The target is a bacterial HEAT repeat domain-containing protein, possibly just one domain of it. The site is mostly helical, with hydrophobic patches alongside several acidic side chains.

Target sequence: MDHAQWQRIVGALRDVSDIDSAVAAAAELQASASSEDLQRLVALLTDESFFVREAAAWSLSDLGRVDVLPQLLAAYQRGFDEGHDNDGFSAALIDLVQSKSVESQTQLQALATANDSALRENAVWLLEFVRDALDGGAQSR

The starting design is a 63-residue minibinder with three helices: QTRREEYKEKLQEFRQKLTYFYIFFKQNPDLPEEELQELREELREFKQDFYDEFPEFRDLRSR

Co-folded model of the target and the binder:
Amino acid sequence: MDHAQWQRIVGALRDVSDIDSAVAAAAELQASASSEDLQRLVALLTDESFFVREAAAWSLSDLGRVDVLPQLLAAYQRGFDEGHDNDGFSAALIDLVQSKSVESQTQLQALATANDSALRENAVWLLEFVRDALDGGAQSR
Amino acid sequence: QTRREEYKEKLQEFRQKLTYFYIFFKQNPDLPEEELQELREELREFKQDFYDEFPEFRDLRSR
Repeated sequence: MDHAQWQRIVGALRDVSDIDSAVAAAAELQASASSEDLQRLVALLTDESFFVREAAAWSLSDLGRVDVLPQLLAAYQRGFDEGHDNDGFSAALIDLVQSKSVESQTQLQALATANDSALRENAVWLLEFVRDALDGGAQSR
Repeated sequence: QTRREEYKEKLQEFRQKLTYFYIFFKQNPDLPEEELQELREELREFKQDFYDEFPEFRDLRSR
């Protein structure tokens, strides 16, 4: 994605005064982001705006980037710590780990032994969806 | 393939609707409580409809 398009999208996500523009920008980010945007998407997972972090999570989920699950789970927990309804973020994570269940299992098993209780609990929760997909996916592959 | 496409379309509708409501509530904290309760109920019903169709997406941590 070119720089001007990127700056317009991120600007609209941060300025929620126009709801329709913010919703459209989130959809445009998801439709237009590619693997060349990976580093910029991961950087958005630490944005001060919940909506920016959630939008990045949806794009990373569509790109199948299981390797950034630690950063995704940190952004996910930050949404709860700030008092947000995280159902949209939850759906992105579930879609990711079920679409990439073999790869996700390794990452999540390691995270489930982390010292951080929130990271551990979130990883254990996602492992349920990985196990469901692996049990069913082994038959439907 | 059509089933997977339908799933992805429903997932996008879910995301877009949630984003709209979350921004709307943030921008309108002073709405009358009755109006806020109606909108919260509409959102709750929408989420419940999605979870009834795709029970694997229930988030136990967001109640």

All structures and outcomes here come from computational prediction, and none has been measured. Each candidate is built on the best design so far and compared with it, and its replacements carry forward only if it improves on that design.

Q: What does K47S/Y51E do in the binder's second helix?

A: It is predicted to be very harmful. Binder Lys47 forms salt bridges with target Asp85 and Asp87, and binder Tyr51 hydrogen-bonds to that same Asp87. The candidate cannot be placed reliably on the target, plausibly because it removes a positive charge and adds a negative one beside an acidic patch.

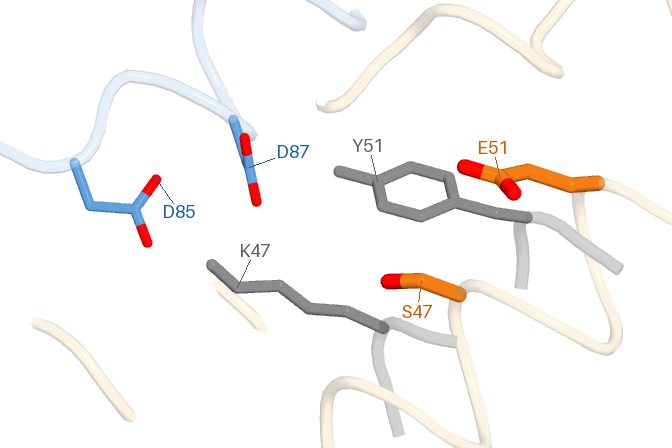
K47S/Y51E beside target Asp85 and Asp87, with old side chains gray, new ones orange and target residues blue. The close-ups each come from a single predicted structure, whose polar contacts are dashed; some don't hold up in repeat predictions, and the text doesn't count them.

Q: How does F24L fare in the first helix?

A: This replacement is expected to help, and it is kept. Binder Leu24 rests against target Ile19, just as the phenylalanine does. A smaller, aliphatic side chain may fit this hydrophobic spot more comfortably.

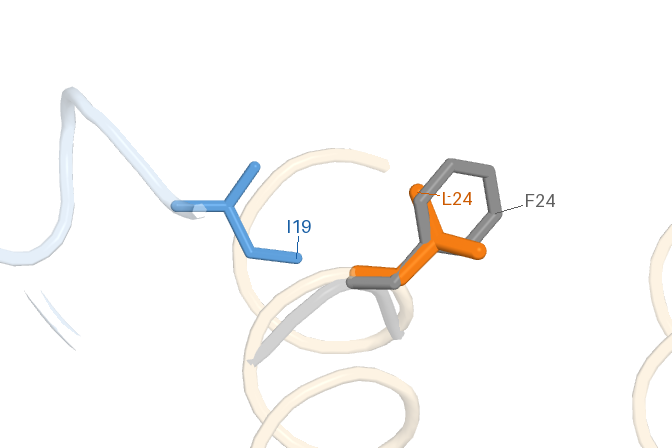
F24L beside target Ile19.

Q: What follows from F14P/Y51H?

A: The pair is expected to hurt badly. Binder Phe14 lies against target Ala91 and binder Tyr51 bonds to target Asp87, but the candidate has no dependable bound arrangement. Proline may disrupt the first helix, though its effect cannot be separated from the histidine's.

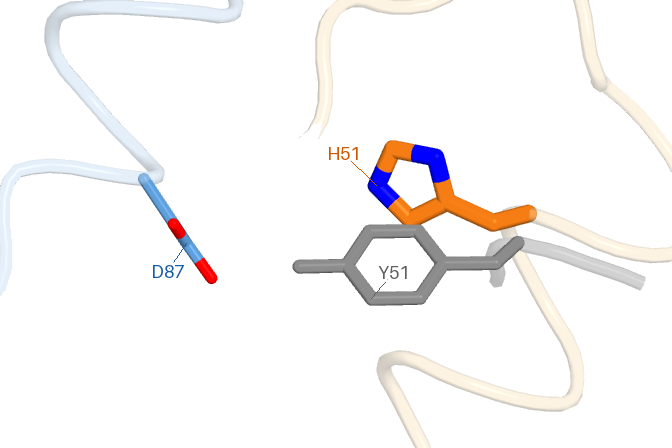
Y51H near target Asp87, with the candidate laid onto the earlier design's pose.

Q: What about L11W/R15Y, in the first helix?

A: This candidate is predicted to be harmful. Binder Trp11 retains leucine's contacts with target Trp58 and Asp95. Binder Tyr15 still meets the target but lacks arginine's hydrogen bonds to target Gln30 and the Ala26 backbone, which may contribute to the decline.

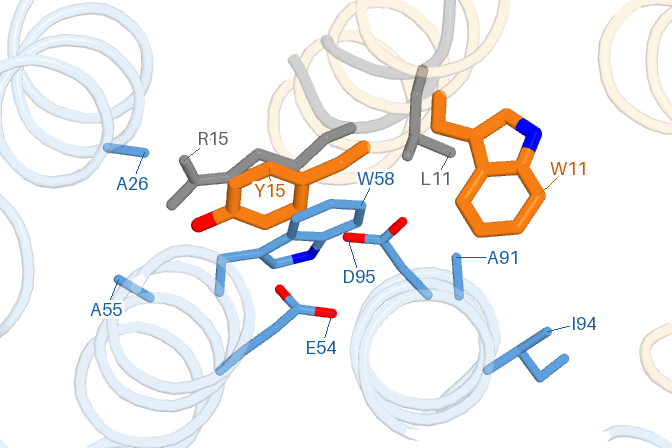
L11W/R15Y among target residues including Ala26, Glu54, Trp58 and Asp95.

Q: How does Y7D/Y22Q compare with the best design so far?

A: It is predicted to be harmless, but brings no gain and is not kept. Binder Asp7 loses tyrosine's hydrogen bond to target Asp95, and binder Lys8 loses its salt bridge there. Binder Gln22 still touches target Phe51 and Asp85, without a hydrogen bond. These polar links may be dispensable, or offset by rearranged contacts near the binder's C-terminus.

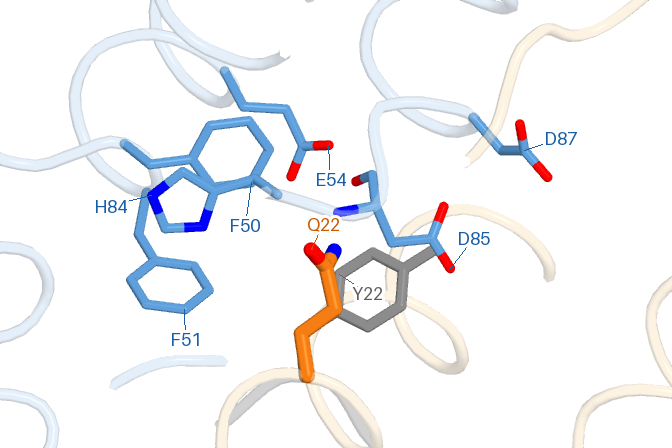
Y22Q near target Phe50, Phe51, Asp85 and Asp87.

Q: What happens with F14Q/I23A?

A: The combination is predicted to be strongly harmful, and no trustworthy complex emerges. Binder Phe14 covers target Ala91, while binder Ile23 nestles among target Val16, Ile19 and Phe51. Polar glutamine and small alanine probably strip hydrophobic packing from the first helix, but neither is tested alone.

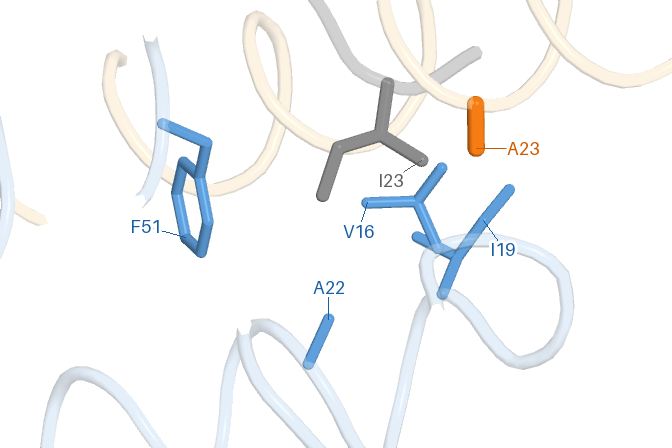
I23A with target Val16, Ile19, Ala22 and Phe51.

Q: What is the effect of Y22N/R61L?

A: It is predicted to be helpful, so both replacements carry forward. Binder Asn22 stays against target Phe51 and hydrogen-bonds to the backbone of target Asp85, whereas tyrosine bonds to its side chain. In the third helix, binder Arg61 only grazes target Asp87, and leucine finds no lasting partner. The short amide may suit the target loop, though either replacement could be responsible.

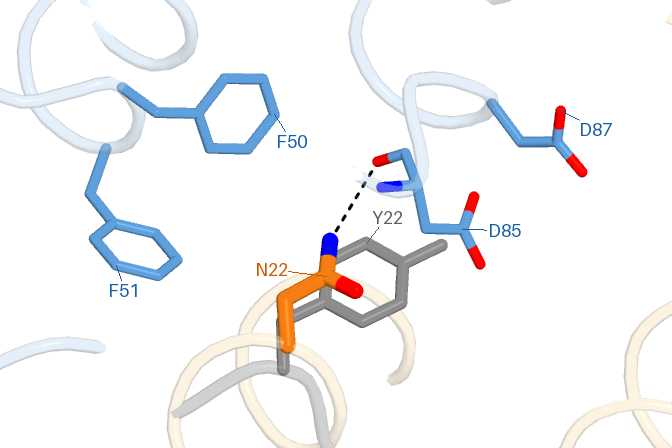
Y22N near target Phe50, Phe51, Asp85 and Asp87.

Q: How does the design respond to L11E/Q12H?

A: These replacements are expected to hurt. Binder Glu11 still touches target Trp58, but puts a negative charge near target Asp95, where leucine is neutral. Binder His12 gives up glutamine's hydrogen bond to target Gln30. Charge repulsion is a likely contributor.

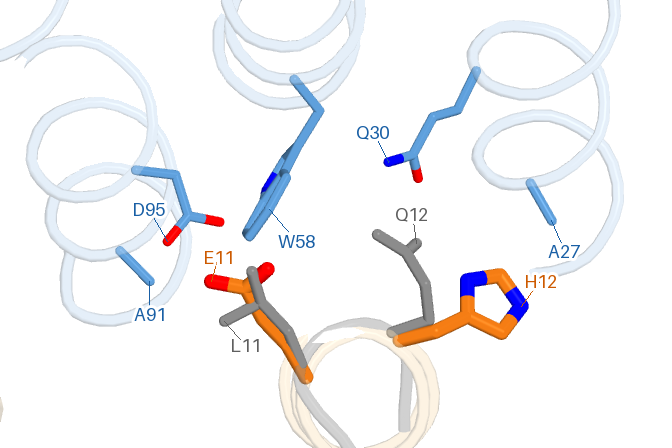
L11E/Q12H facing target Ala27, Gln30, Trp58 and Asp95.

Q: What does I23F/K26M do, late in the first helix?

A: It is expected to hurt severely. Binder Phe23 keeps isoleucine's partners and also reaches target Ala22, while binder Met26 keeps lysine's contact with target Phe51 but not Val16. Such modest shifts do not explain so large a drop, although the rigid ring may crowd the patch.

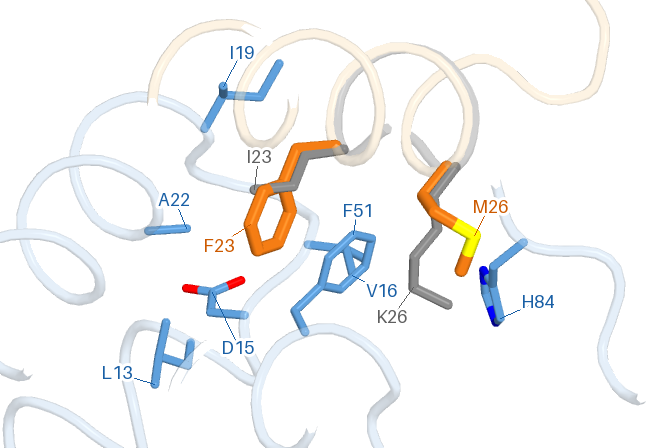
I23F/K26M among target residues including Val16, Ile19, Ala22 and Phe51.

Q: What comes of L18K?

A: Lysine here is predicted to be harmful. Like leucine, binder Lys18 lies against target Asp87, and it adds a salt bridge to target Asp85. Meanwhile binder Lys47 loses its packing on target Asp87. The lysines may compete for this patch, but the contacts give no firm explanation.

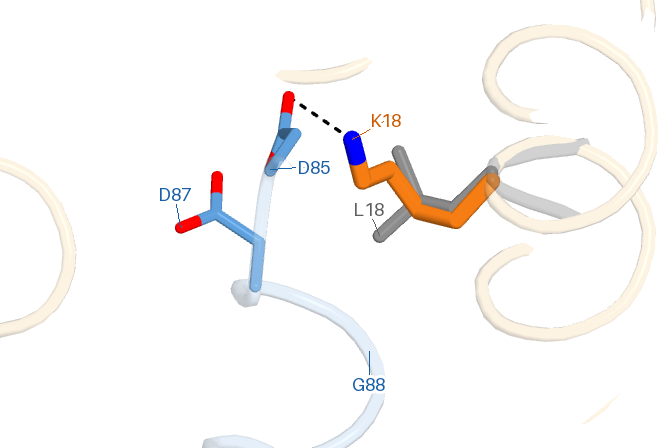
L18K beside target Asp85, Asp87 and Gly88.

Q: How does E56Q/D59V fare in the third helix?

A: The pair is expected to help and joins the best design so far. Binder Val59 settles against target Phe129, which aspartate only brushes, while binder residue 56 remains at the fringe. A hydrophobic partner for the ring and less negative charge near an acidic target could both contribute.

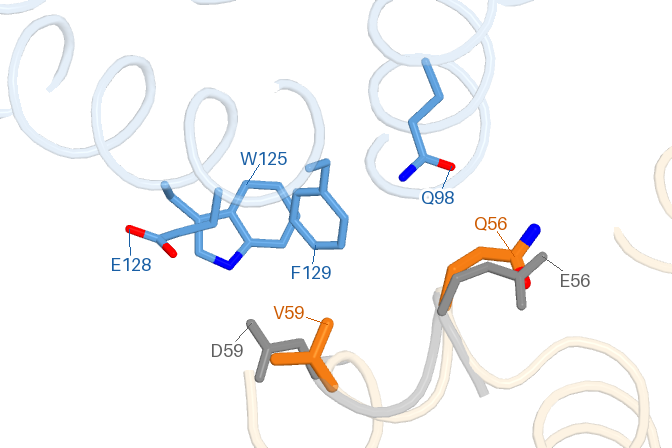
E56Q/D59V near target Gln98, Trp125, Glu128 and Phe129.

Q: What about Q16D/K26Y, back in the first helix?

A: This candidate is predicted to be helpful, and both replacements stay. The partners are unchanged: target Val23 for binder Asp16, and target Val16 and Phe51 for binder Tyr26. A ring may cover that hydrophobic surface better than lysine, though this is not isolated. The gain comes despite binder Gln12 losing its hydrogen bond to target Gln30.

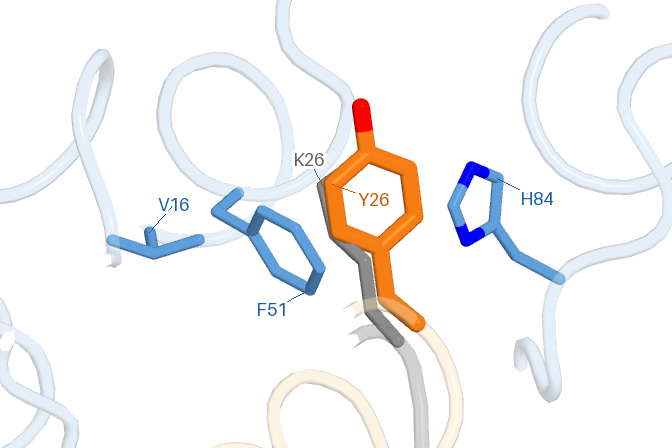
K26Y with target Val16, Phe51 and His84.

Q: What follows from N22V/L60M?

A: Together they are expected to hurt. Binder Val22 touches target Phe51 and Asp85, but its side chain cannot make asparagine's hydrogen bond to the target backbone. Binder Met60 gains target Ala91 and Ile94 while losing leucine's contact with target Trp125. Either loss could matter.

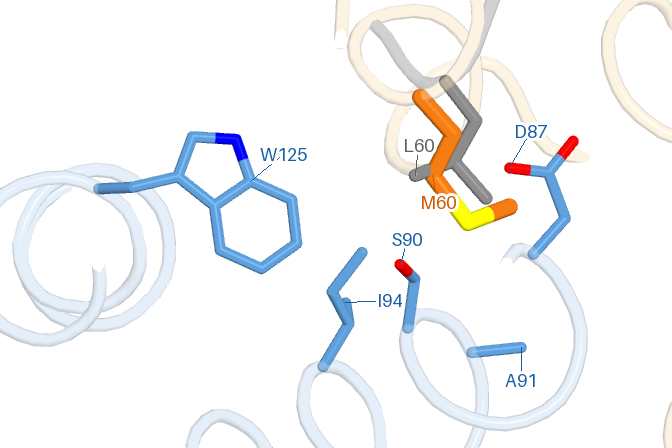
L60M among target Asp87, Ser90, Ala91, Ile94 and Trp125.

Q: How does L18Y/Q27F compare?

A: It is predicted to be harmful. Binder Tyr18 adds hydrogen bonds to target Asp85 and Asp87, which leucine now only skims. Binder Phe27 touches target Val16 and Phe51 but forfeits glutamine's hydrogen bond to the Val16 backbone. That loss, or the cost of burying acidic groups, may outweigh the new contacts.

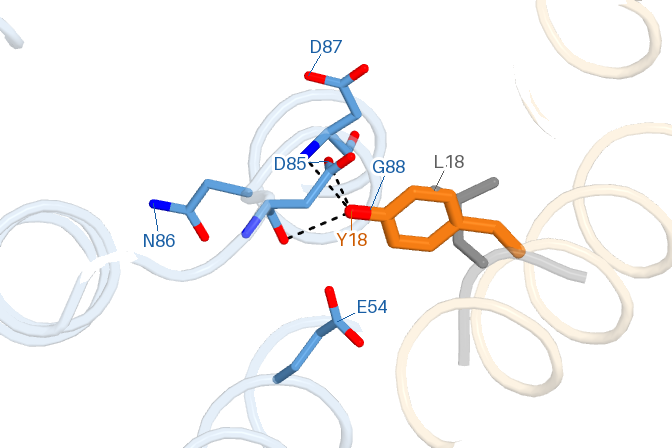
L18Y near target Glu54, Asp85, Asp87 and Gly88.

Q: What happens with I23L/S62G?

A: The change is predicted to be harmless, leaving the best design so far in place. Binder Leu23 meets target Val16, Ile19 and Phe51 as isoleucine does, consistent with their similar size and chemistry. Binder residue 62 has no stable hold on the target in either form.

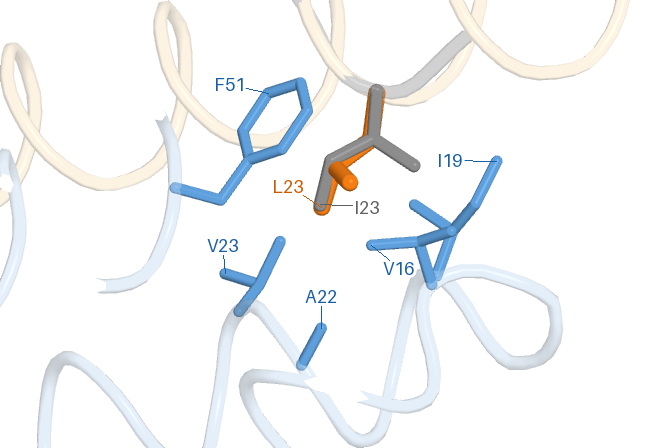
I23L among target Val16, Ile19, Ala22, Val23 and Phe51.

Q: And with I23L/R58K?

A: This is expected neither to help nor to hurt, and is not adopted. Binder Leu23 again fills the same patch, and neither arginine nor lysine at binder position 58 engages the target consistently.

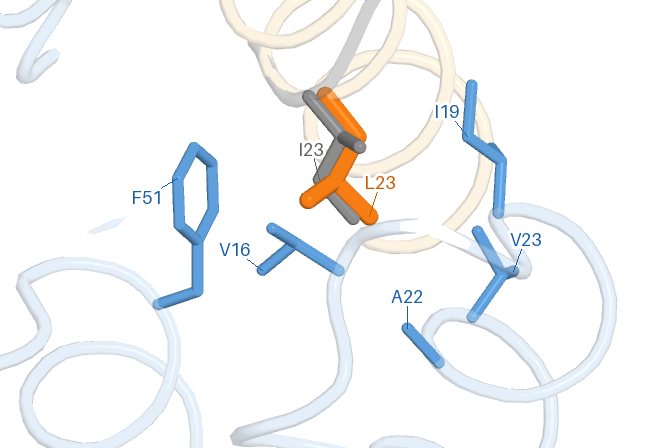
I23L beside target residues including Val16, Ile19 and Phe51.

Q: What is the effect of Q27N/Y51H?

A: The candidate is predicted to be harmful. Binder Asn27 preserves the hydrogen bond to the target Val16 backbone but loses glutamine's packing against target Val16 and Ser17. Binder His51 lacks tyrosine's bond to target Asp87. Both new side chains may simply be too short.

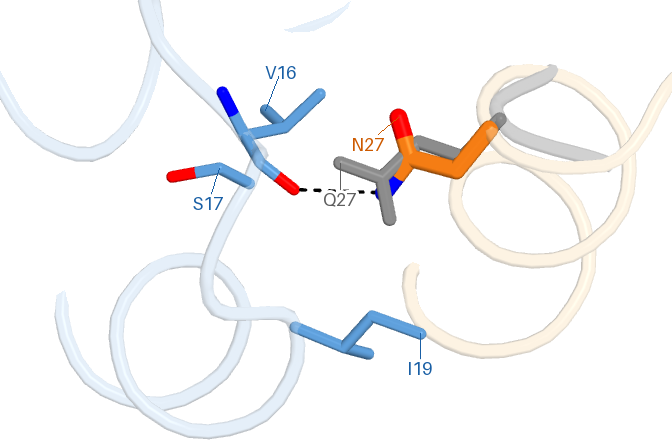
Q27N near target Val16, Ser17 and Ile19.

The overall best design carries F24L, Y22N/R61L, E56Q/D59V and Q16D/K26Y. It is predicted to be far better than the start, with a confidently modelled interface.

Final sequence: QTRREEYKEKLQEFRDKLTYFNILFYQNPDLPEEELQELREELREFKQDFYDEFPQFRVLLSR

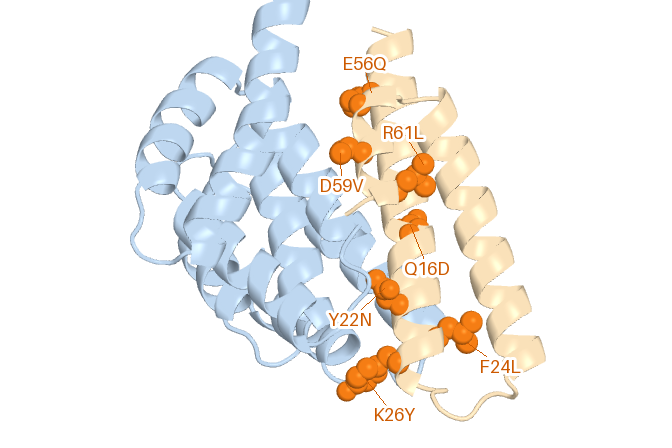
The whole final complex, with the target pale blue, the binder pale orange and side chains that differ from the start as orange spheres.

Against the hydrophobic patch of target Val16, Ile19 and Phe51, the predictions favor a binder with isoleucine or leucine at 23, leucine at 24 and, on paired evidence, tyrosine at 26. At the patch's edge, binder Gln27 supplies both packing and a hydrogen bond to the target backbone.

Around target Asp85 and Asp87, they favor hydrogen-bond donors and a well-placed positive charge: binder Asn22, Lys47 and Tyr51, with leucine left at 18. Across target Gln30, Trp58, Ala91 and Asp95, the favored binder keeps hydrophobic Leu11 and Phe14 beside hydrogen-bonding Arg15. Binder Val59 and Leu60 offer aliphatic partners to target Phe129 and Trp125.

The predictions argue directly against lysine at binder position 18, despite its extra salt bridge. Less certainly, because the evidence comes from pairs, they disfavor acidic residues at binder positions 11 and 51, proline or glutamine at 14, alanine or phenylalanine at 23, and shorter side chains at 27 and 51.